Biochemist: The target is a DUF3630 family protein from Hymenobacter, possibly just one domain of it: MQIDFIEPWAAVGGEQASIEEELRRELSSDNALYGINLRALGRRVDCDDVLFETLSENVNFRLALVHLTWSGMAELRLWPSTKLFANTEEFVTQMLMDAQGYNS

The starting binder is an antibody Fv: VH: EVQLVESGGGLVKPGGSLRLSCAASGFIFRRHEMHWVRQAPGKGLEWVSSIDSLSDYIYYADSVKGRFTISRDNSGNSLFLQMNSLRVEDTAVYYCARRPPPAPPPPGRDVEYNWGQGTLVTVSS VL: QSVLTQTPSASGTPGQRVTISCSGSRSDVPPGGAYWFQQFPGAAPQLLIYRNDQRPSGVPARFSGSKSDTSASLAISGLRSEDEAHYYCAARVPGGSGEVFGGGTKVTVL

The two are predicted to dock like this:
């Protein structure tokens, strides 16, 4: 899956593995993403938001926007904050809104 | 040159209120996460609250939750801390700070974690 | 309740190496990377190190950071009299983007 990121969103680079490992550390069994195979695609440069792609076939979403806490530990209930998208078009709507706020 | 200038500190009785302000210049304020950190006289640093660039993610230390409210005015380049129900243990210098995200930055970008000079809040009978 | 523990003081003579440690009580690995700050008396803190071992522009190379599985360290090589200050580590904690500071280390130059 390819997305043409615009600022404040950027494609992940060498930090991809570190971001993916942090997500695994933060997910508890209460989180909707628990146990789902996810790959980092992009991140915001101005906050801790990361966009993940699901690699699992048996879920009803393709992308997840996750606000990482960077605590390095399993989080409780409401964290990390997660927004699910069925497809890239739904995320692109969010990205365009973020760009407007970032550039205003 | 990045500058953060806090104001609004002073002497207040327990149970009282104060509103702290932080005027920002020398960077594009709306693009940065901000936070308040306090330091009681002769003591270490204690994180108080943080707010992201668009006010979507707001967090508080347990010691202030329900009493303090962080906010920002991006068009006016200002960060605020409304402090209600003040207690003697809230006595501290309050610093405004620009906090970088913990994820590695894109190549070629430097990291800045800038602090103001602080404003003193004294809570005493 | 201490989440990050620092040795309260350290000392050395000019030219020596001083190492300060910062250990967590709740993390086997310092998450998100540790920050290190320098604070002179009467002044605001200043960033020395981020993400365990990264030095921002303008911070002298004699300041270096490292980490092990459970702790972070700051080293000051070639100690100078102007390095006499308090040094704080900081890291993120669970429950949002919360942050905790260590108790601080006073470095004295003899």
């Amino acid at each position: 899956m390819q997305i043409d990121f615009i600022e404040p969103w950027a494609a992940v680079g060498g930090e991809q593995a570190s971001i993916e490992e942090e997500l695994r550390r933060e997910l508890s069994s209460d989180n909707a993403l628990y146990g789902i195979n996810l790959r980092a695609l992009g991140r915001r440069v101005d906050c801790d938001d990361v966009l993940f792609e699901t690699l699992s076939e048996n879920v009803n979403f393709r992308l997840a926007l996750v606000h990482l806490t960077w605590s390095g530990m399993a989080e409780l209930r409401l964290w990390p904050s997660t927004k699910l998208f069925a497809n890239t078009e739904e995320f692109v709507t969010q990205m365009l809104m973020d760009a407007q706020g970032y550039n205003s | 040159e990045v500058q953060l200038v806090e104001s609004g500190g002073g002497l207040v009785k327990p149970g009282g209120s104060l509103r702290l302000s932080c005027a920002a210049s020398g960077f594009i304020f709306r693009r940065h996460e901000m936070h308040w950190v306090r330091q009681a006289p002769g003591k270490g640093l204690e994180w108080v609250s943080s707010i992201d660039s668009l006010s979507d993610y707001i967090y508080y230390a347990d010691s202030v939750k329900g009493r303090f409210t962080i906010s920002r005015d991006n068009s006016g380049n200002s960060l605020f801390l409304q402090m209600n129900s003040l207690r003697v243990e809230d006595t501290a210098v309050y610093y405004c700070a620009r906090r970088p995200p913990p994820a590695p930055p894109p190549p070629g970008r430097d990291v800045e974690y800038n602090w103001g000079q602080g404003t003193l809040v004294t809570v005493s009978s | 309740q201490s989440v990050l523990t620092q040795t309260p003081s350290a000392s050395g003579t000019p030219g020596q190496r001083v190492t300060i440690s910062c250990s967590g009580s709740r993390s086997d690995v310092p998450p998100g990377g540790a920050y290190w700050f320098q604070q002179f008396p009467g002044a605001a803190p200043q960033l020395l190190i981020y993400r365990n071992d990264q030095r921002p522009s303008g911070v002298p190379a004699r300041f270096s950071g490292s980490k092990s599985d459970t702790s972070a360290s700051l080293a000051i090589s070639g100690l100078r009299s102007e390095d006499e200050a308090h040094y704080y580590c900081a890291a993120r904690v669970p429950g949002g983007s919360g942050e905790v500071f260590g108790g601080g280390t006073k470095v004295t130059v003899l």

Where does it sit?

Structural biologist: Across the target's Arg43 to Asp49 stretch, His67, the loop from Trp70 to Trp79, and the C-terminal end around Tyr102. All structures and binding outcomes here are computed, not measured. Numbering is sequential along each chain; binder residues carry VH or VL, and the rest are the target's. Each candidate is compared with the parent, the best design so far.

Biochemist: What about VH R30E with VH L54D? The arginine hydrogen-bonds to the backbone from Tyr102 to Ser104, and the leucine rests on Gly101.

Structural biologist: Predicted affinity falls sharply, and no reliable binding mode emerges. Carboxylates cannot donate hydrogen bonds to backbone carbonyls or mimic leucine's nonpolar surface, so either mutation could be responsible.

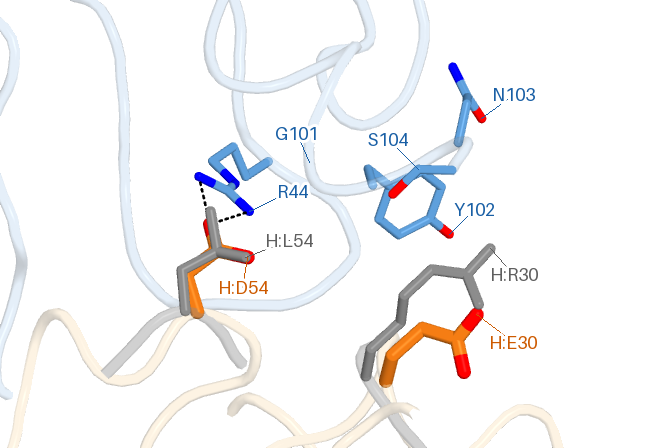
VH R30E and L54D near Arg44, Gly101 and Tyr102, with old side chains gray, new ones orange and target residues blue. In every panel, a dashed line is a polar contact in that particular model; the text goes by what most predictions agree on, which may be fewer bonds.

Biochemist: And VH R109G with VL G95S? The arginine pairs with Glu7, while the glycine's backbone bonds to Glu75.

Structural biologist: The predicted effect is negative. The serine keeps that backbone bond, but the Glu7 salt bridge disappears, as do some bonds to the target's C-terminal end. Those losses are the likelier cause.

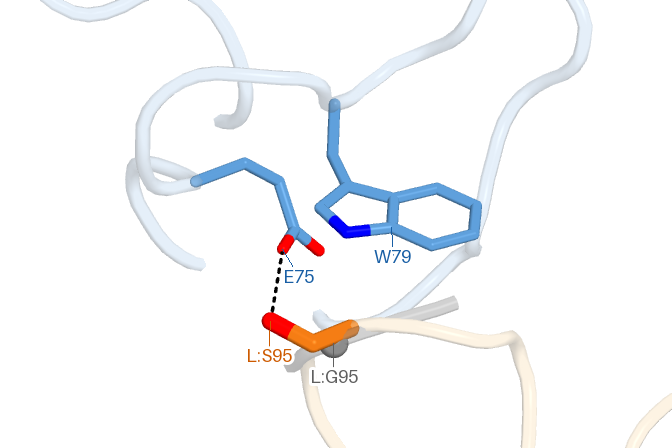
VL G95S beside target Glu75 and Trp79.

Biochemist: Suppose VH L54D, replacing the leucine on Gly101, comes with VL R92Y. That arginine pairs with Asp48 and lies against Trp70.

Structural biologist: This is expected to be a weaker binder. VH Asp54 finds a salt bridge with Arg44 but sits near the like-charged Asp98. VL Tyr92 only grazes Thr69 to Ser71, so losing the charge partner for Asp48 may contribute.

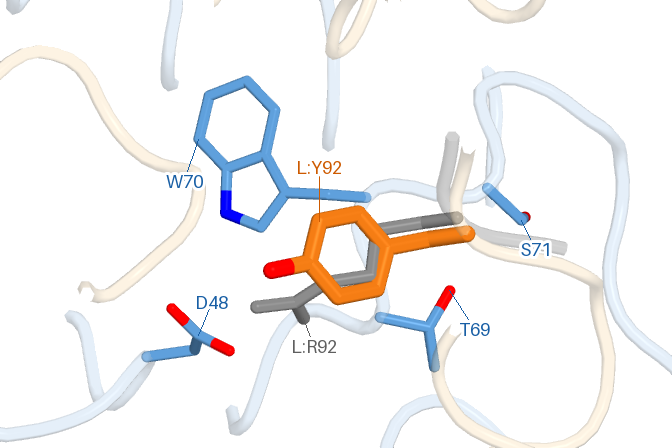
VL R92Y with target Asp48, Thr69, Trp70 and Ser71.

Biochemist: How about VH Y57S and VL R26K? The tyrosine bonds to Asp49 and presses against it and His67; the arginine touches Met73.

Structural biologist: Computed binding goes down. Neither replacement holds a lasting contact. Serine retains a hydroxyl but probably lacks the reach to use it.

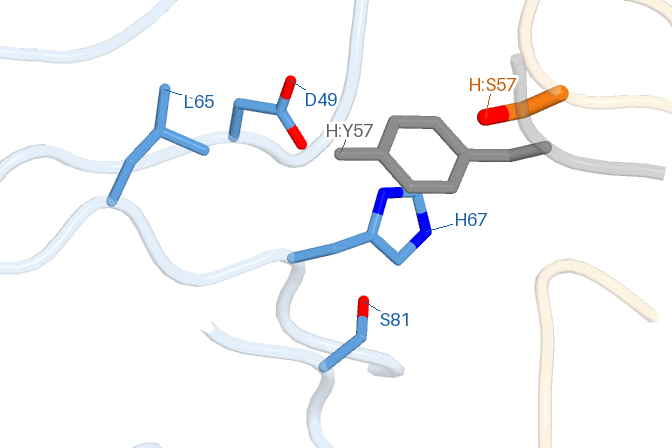
VH Y57S near target Asp49, Leu65 and His67.

Biochemist: Take VH R31Y with VL S97A. The arginine lies on Tyr102, bonding to its backbone and to Asn103; the serine brushes Asp48 and His67 to Thr69.

Structural biologist: Predicted affinity falls. VH Tyr31 still packs against Tyr102 but makes neither hydrogen bond, and VL Ala97 has no consistent partner. Packing alone may not replace arginine's hydrogen-bond donors.

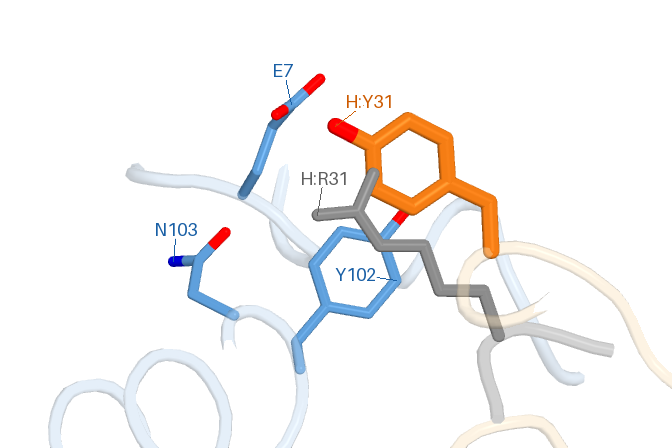
VH R31Y with target Glu7, Tyr102 and Asn103.

Biochemist: What of VH Y57I and VL R92I, at the tyrosine on Asp49 and His67 and the arginine on Asp48 and Trp70?

Structural biologist: The candidate is expected to be a much weaker binder. VH Ile57 touches His67, and VL Ile92 touches Trp70 and Ser71, but both aspartates lose these polar partners. Leaving neighboring carboxylates beside hydrocarbon is plausibly costly.

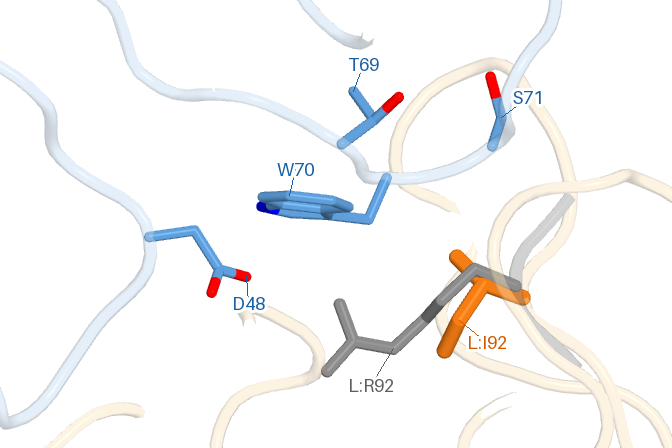
VL R92I beside target Asp48, Trp70 and Ser71.

Biochemist: And VL G32S with VL G33N? The first glycine just skims Trp70, and the second has no regular contact.

Structural biologist: Predicted affinity rises, making this the parent. VL Ser32 lightly touches Arg25 and Trp70 to Gly72, and VL Asn33 brushes Trp70. VL Val29 gains Met73 while VL Pro31 leaves Gly72. Such light contacts explain little; replacing flexible glycines may steady CDR-L1.

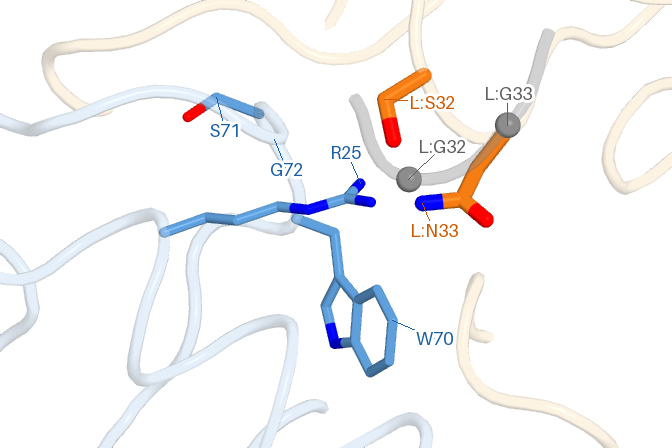
VL G32S and G33N near target Arg25 and Trp70 to Gly72, with the old binder overlaid on the new pose.

Biochemist: What happens with VH D52G and VL S97D? The aspartate grazes Cys47, and the serine now has no stable partner.

Structural biologist: The predicted effect is positive, and both mutations carry forward. VL Asp97 packs against His67 and hydrogen-bonds to it, despite nearby Asp48, while VH Tyr59 gives up its His67 bond. VH Gly52 makes no lasting contact, but VH Asp56 gains a salt bridge with Arg44. The new bonds may help, as may removing a charge near the acidic stretch.

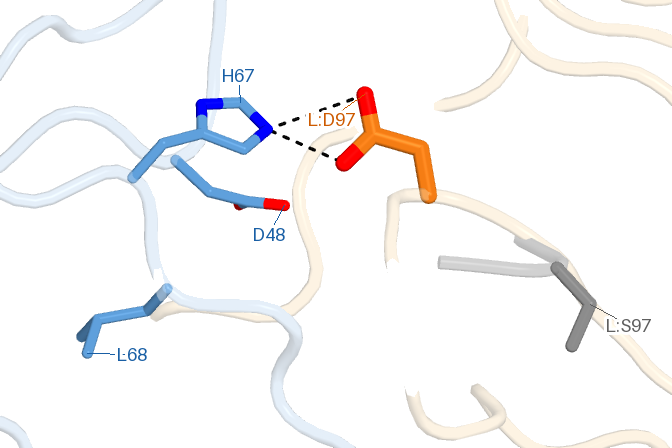
VL S97D with target Asp48, His67 and Leu68, the old binder overlaid on the new pose.

Biochemist: Consider VH Y59L and VH A103Y. The tyrosine rests on Trp79, the alanine on Trp70.

Structural biologist: Computed binding drops. VH Leu59 loses Trp79. VH Tyr103 reaches Ile19, Arg43 and Trp70, but VH Pro101 leaves Asp46 and Cys47, and the Arg44 bridge breaks. The added bulk may displace CDR-H3, though the lost aromatic contact could matter too.

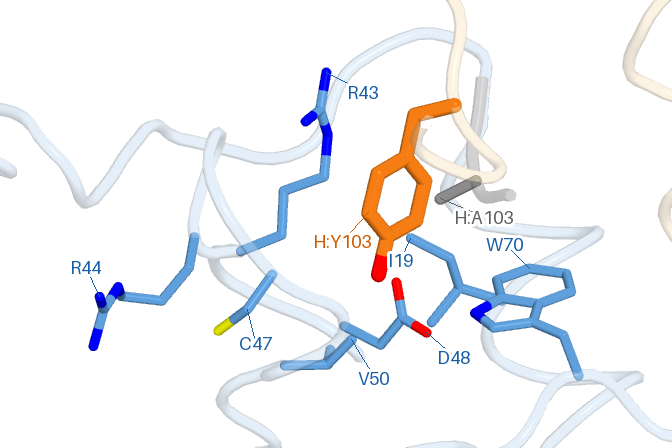
VH A103Y among target Ile19, Arg43, Asp48 and Trp70.

Biochemist: And VH P106R with VL S32Q? The proline skims Arg43 and Val45, the serine Ser71 and Gly72.

Structural biologist: Predicted affinity is about level, so the parent stays. VH Arg106 only brushes Ala11 and Glu15. VL Gln32 bonds to Arg25 and packs on Gly72, but the extra contacts bring no evident net gain.

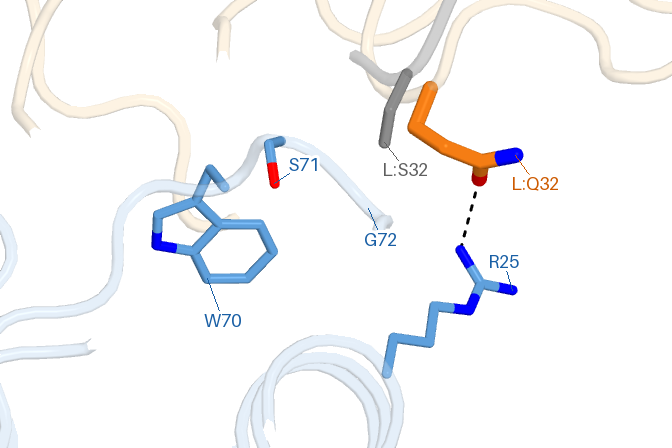
VL S32Q with target Arg25, Ser71 and Gly72.

Biochemist: How do VL P94F and VL D97G fare? The proline sits on Ser71 and Met73, and the aspartate bonds to His67.

Structural biologist: Their predicted effect is negative. VL Phe94 lies on Glu75 and Leu76 instead, VL Gly97 loses His67, and VL Arg92 drops a bond to the Thr69 backbone. Removing proline and adding glycine could both loosen CDR-L3.

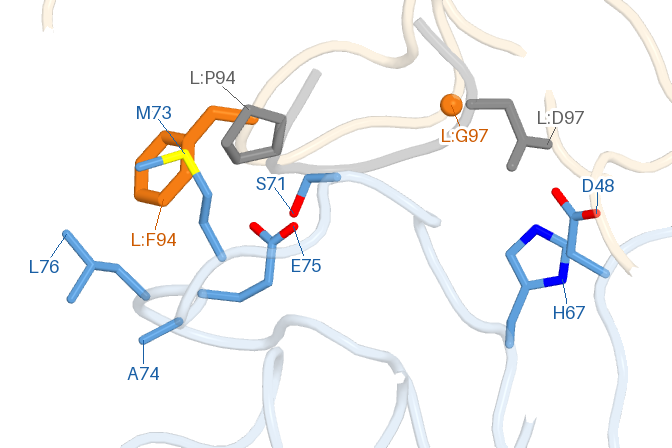
VL P94F and D97G near target His67, Ser71, Met73, Glu75 and Leu76.

Biochemist: What about VH S53F and VL G95L? The serine hydrogen-bonds to Asp46, and the glycine's backbone to Glu75.

Structural biologist: Computed binding goes down steeply, with no dependable pose. Both put large nonpolar groups beside carboxylates, and phenylalanine removes a bonding hydroxyl. Crowding at either position is plausible.

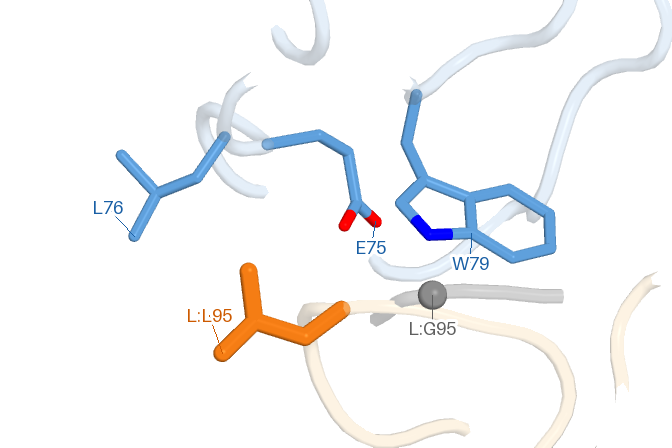
VL G95L beside target Glu75, Leu76 and Trp79.

Biochemist: Take VH P101Y with VL D97Y, replacing the proline on Asp46 and Cys47 and the aspartate on His67.

Structural biologist: Predicted affinity hardly moves, and the parent stands. VH Tyr101 shifts to Val45. VL Tyr97 bonds to the backbones of His67 and Ser81 and packs along His67 to Thr69 and Trp79, while VH Tyr59 loses Trp79. VH Arg99 gains a bridge to Asp48. Gains and losses may cancel.

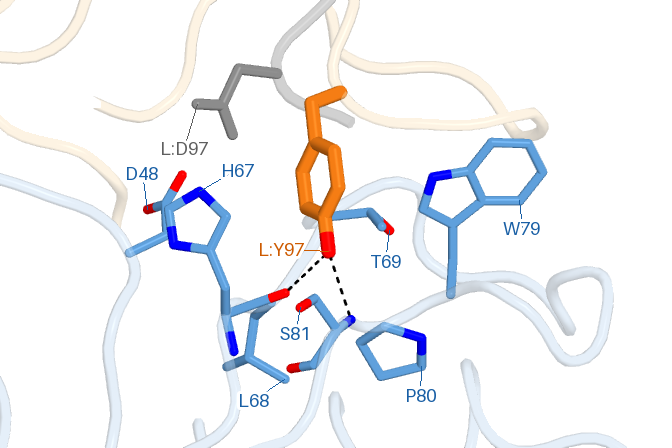
VL D97Y with target His67, Thr69, Trp79 and Ser81.

Biochemist: And VH P101A with VL D97E, starting from those same contacts?

Structural biologist: That is expected to be a weaker binder. VH Ala101 merely grazes Arg43 and Asp48, and VL Glu97 touches Trp79 without bonding to His67. New bonds elsewhere, including VH Arg31 to Glu7, apparently fail to compensate. Unlike the tyrosines, these replacements offer little for the contacts they surrender.

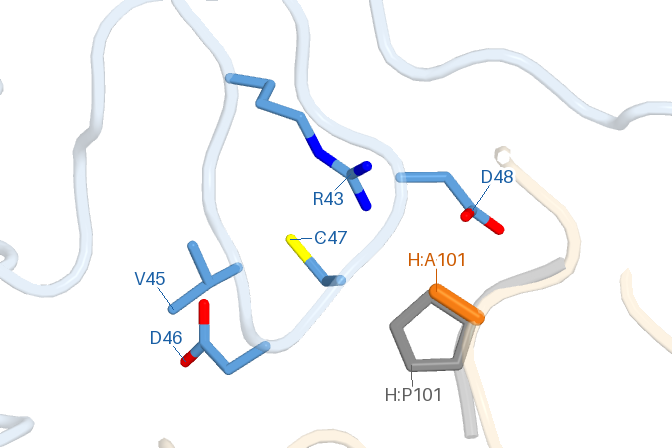
VH P101A beside target Arg43 and Asp46 to Asp48.

Biochemist: What of VH P102R and VH A103G? Both old residues touch Trp70, and the proline also touches Asp48.

Structural biologist: Computed binding goes up, giving a new parent. Both new residues hydrogen-bond to Asp48 through their backbones, and VH Arg102 still packs on Trp70. Proline has no amide hydrogen to donate, and glycine may help the loop turn toward the carboxylate. Meanwhile VH Glu33 no longer sits close to Asp48, and VL Arg92 gives up its bridge to that aspartate.

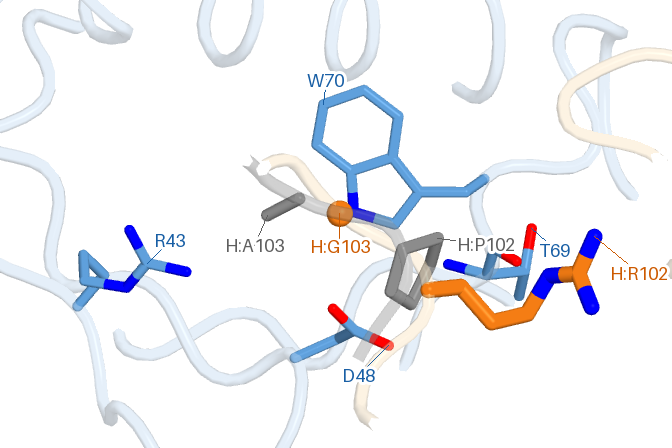
VH P102R and A103G with target Arg43, Asp48 and Trp70.

Biochemist: How about VH Y59F with VL R92G? The tyrosine lies on Trp79; the arginine now touches Thr69 and Ser71 and pairs with Glu75.

Structural biologist: The predicted effect is roughly neutral, so neither is kept. VH Phe59 retains Trp79, suggesting the ring suffices. VL Gly92 only brushes Ser71, but VL Gly95 bonds to Glu75, and VL Asp97 switches from Trp79 to His67. The arginine may matter less once CDR-H3 satisfies Asp48.

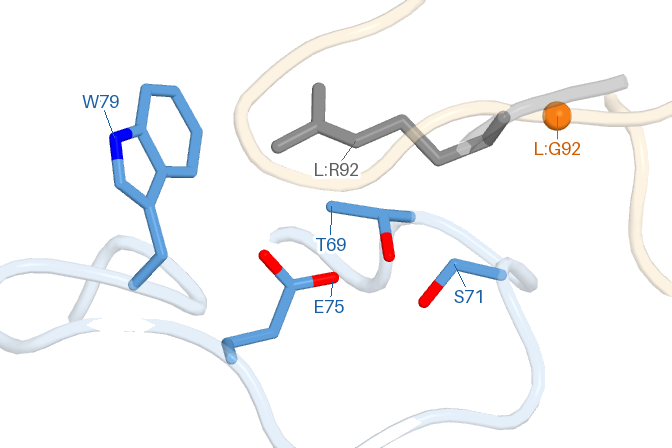
VL R92G near target Thr69, Ser71 and Glu75.

Biochemist: Which design is best overall?

Structural biologist: The one carrying VH D52G, P102R and A103G with VL G32S, G33N and S97D. It is expected to be a much stronger binder than the start, with a confidently modelled interface: VH: EVQLVESGGGLVKPGGSLRLSCAASGFIFRRHEMHWVRQAPGKGLEWVSSIGSLSDYIYYADSVKGRFTISRDNSGNSLFLQMNSLRVEDTAVYYCARRPPRGPPPPGRDVEYNWGQGTLVTVSS VL: QSVLTQTPSASGTPGQRVTISCSGSRSDVPPSNAYWFQQFPGAAPQLLIYRNDQRPSGVPARFSGSKSDTSASLAISGLRSEDEAHYYCAARVPGGDGEVFGGGTKVTVL

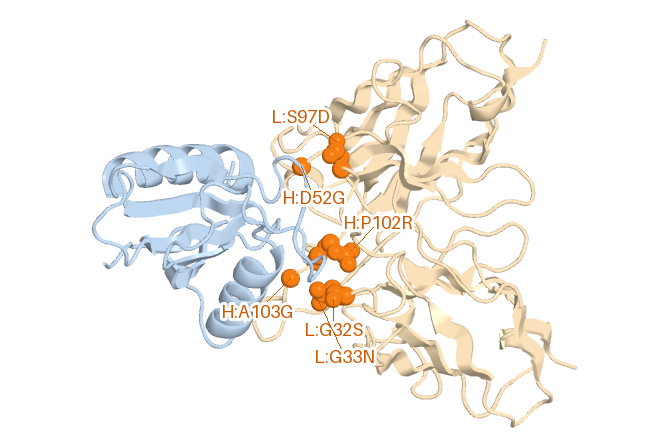
The whole final complex, with the target pale blue, the binder pale orange and side chains that differ from the start as orange spheres.

Biochemist: So what does this target want?

Structural biologist: Mutations came in pairs, so individual roles are inferred. The predictions favor hydrogen-bond donors facing the acidic stretch: VH Ser53 for Asp46, VH Tyr57 for Asp49, and the backbone of VH Arg102 and Gly103 for Asp48. VH Arg30 and Arg31 hold the Tyr102 end, with VH Leu54 packing nearby and VH Asp56 pairing with Arg44.

Around Trp70, they favor close packing from VH Arg102, VH Pro104 and VL Asn33, with VL Pro94 on Ser71 and Met73. An aromatic ring at VH 59 suits Trp79, and a hydrogen-bonding side chain at VL 97 can reach either it or His67, with aspartate or tyrosine in the better-faring candidates.

They disfavor acids at VH 30 and 54, bulky nonpolar groups at VH 53 and VL 95 together, losing the tyrosine at VH 57, and removing VL Arg92 while Asp48 still relies on it.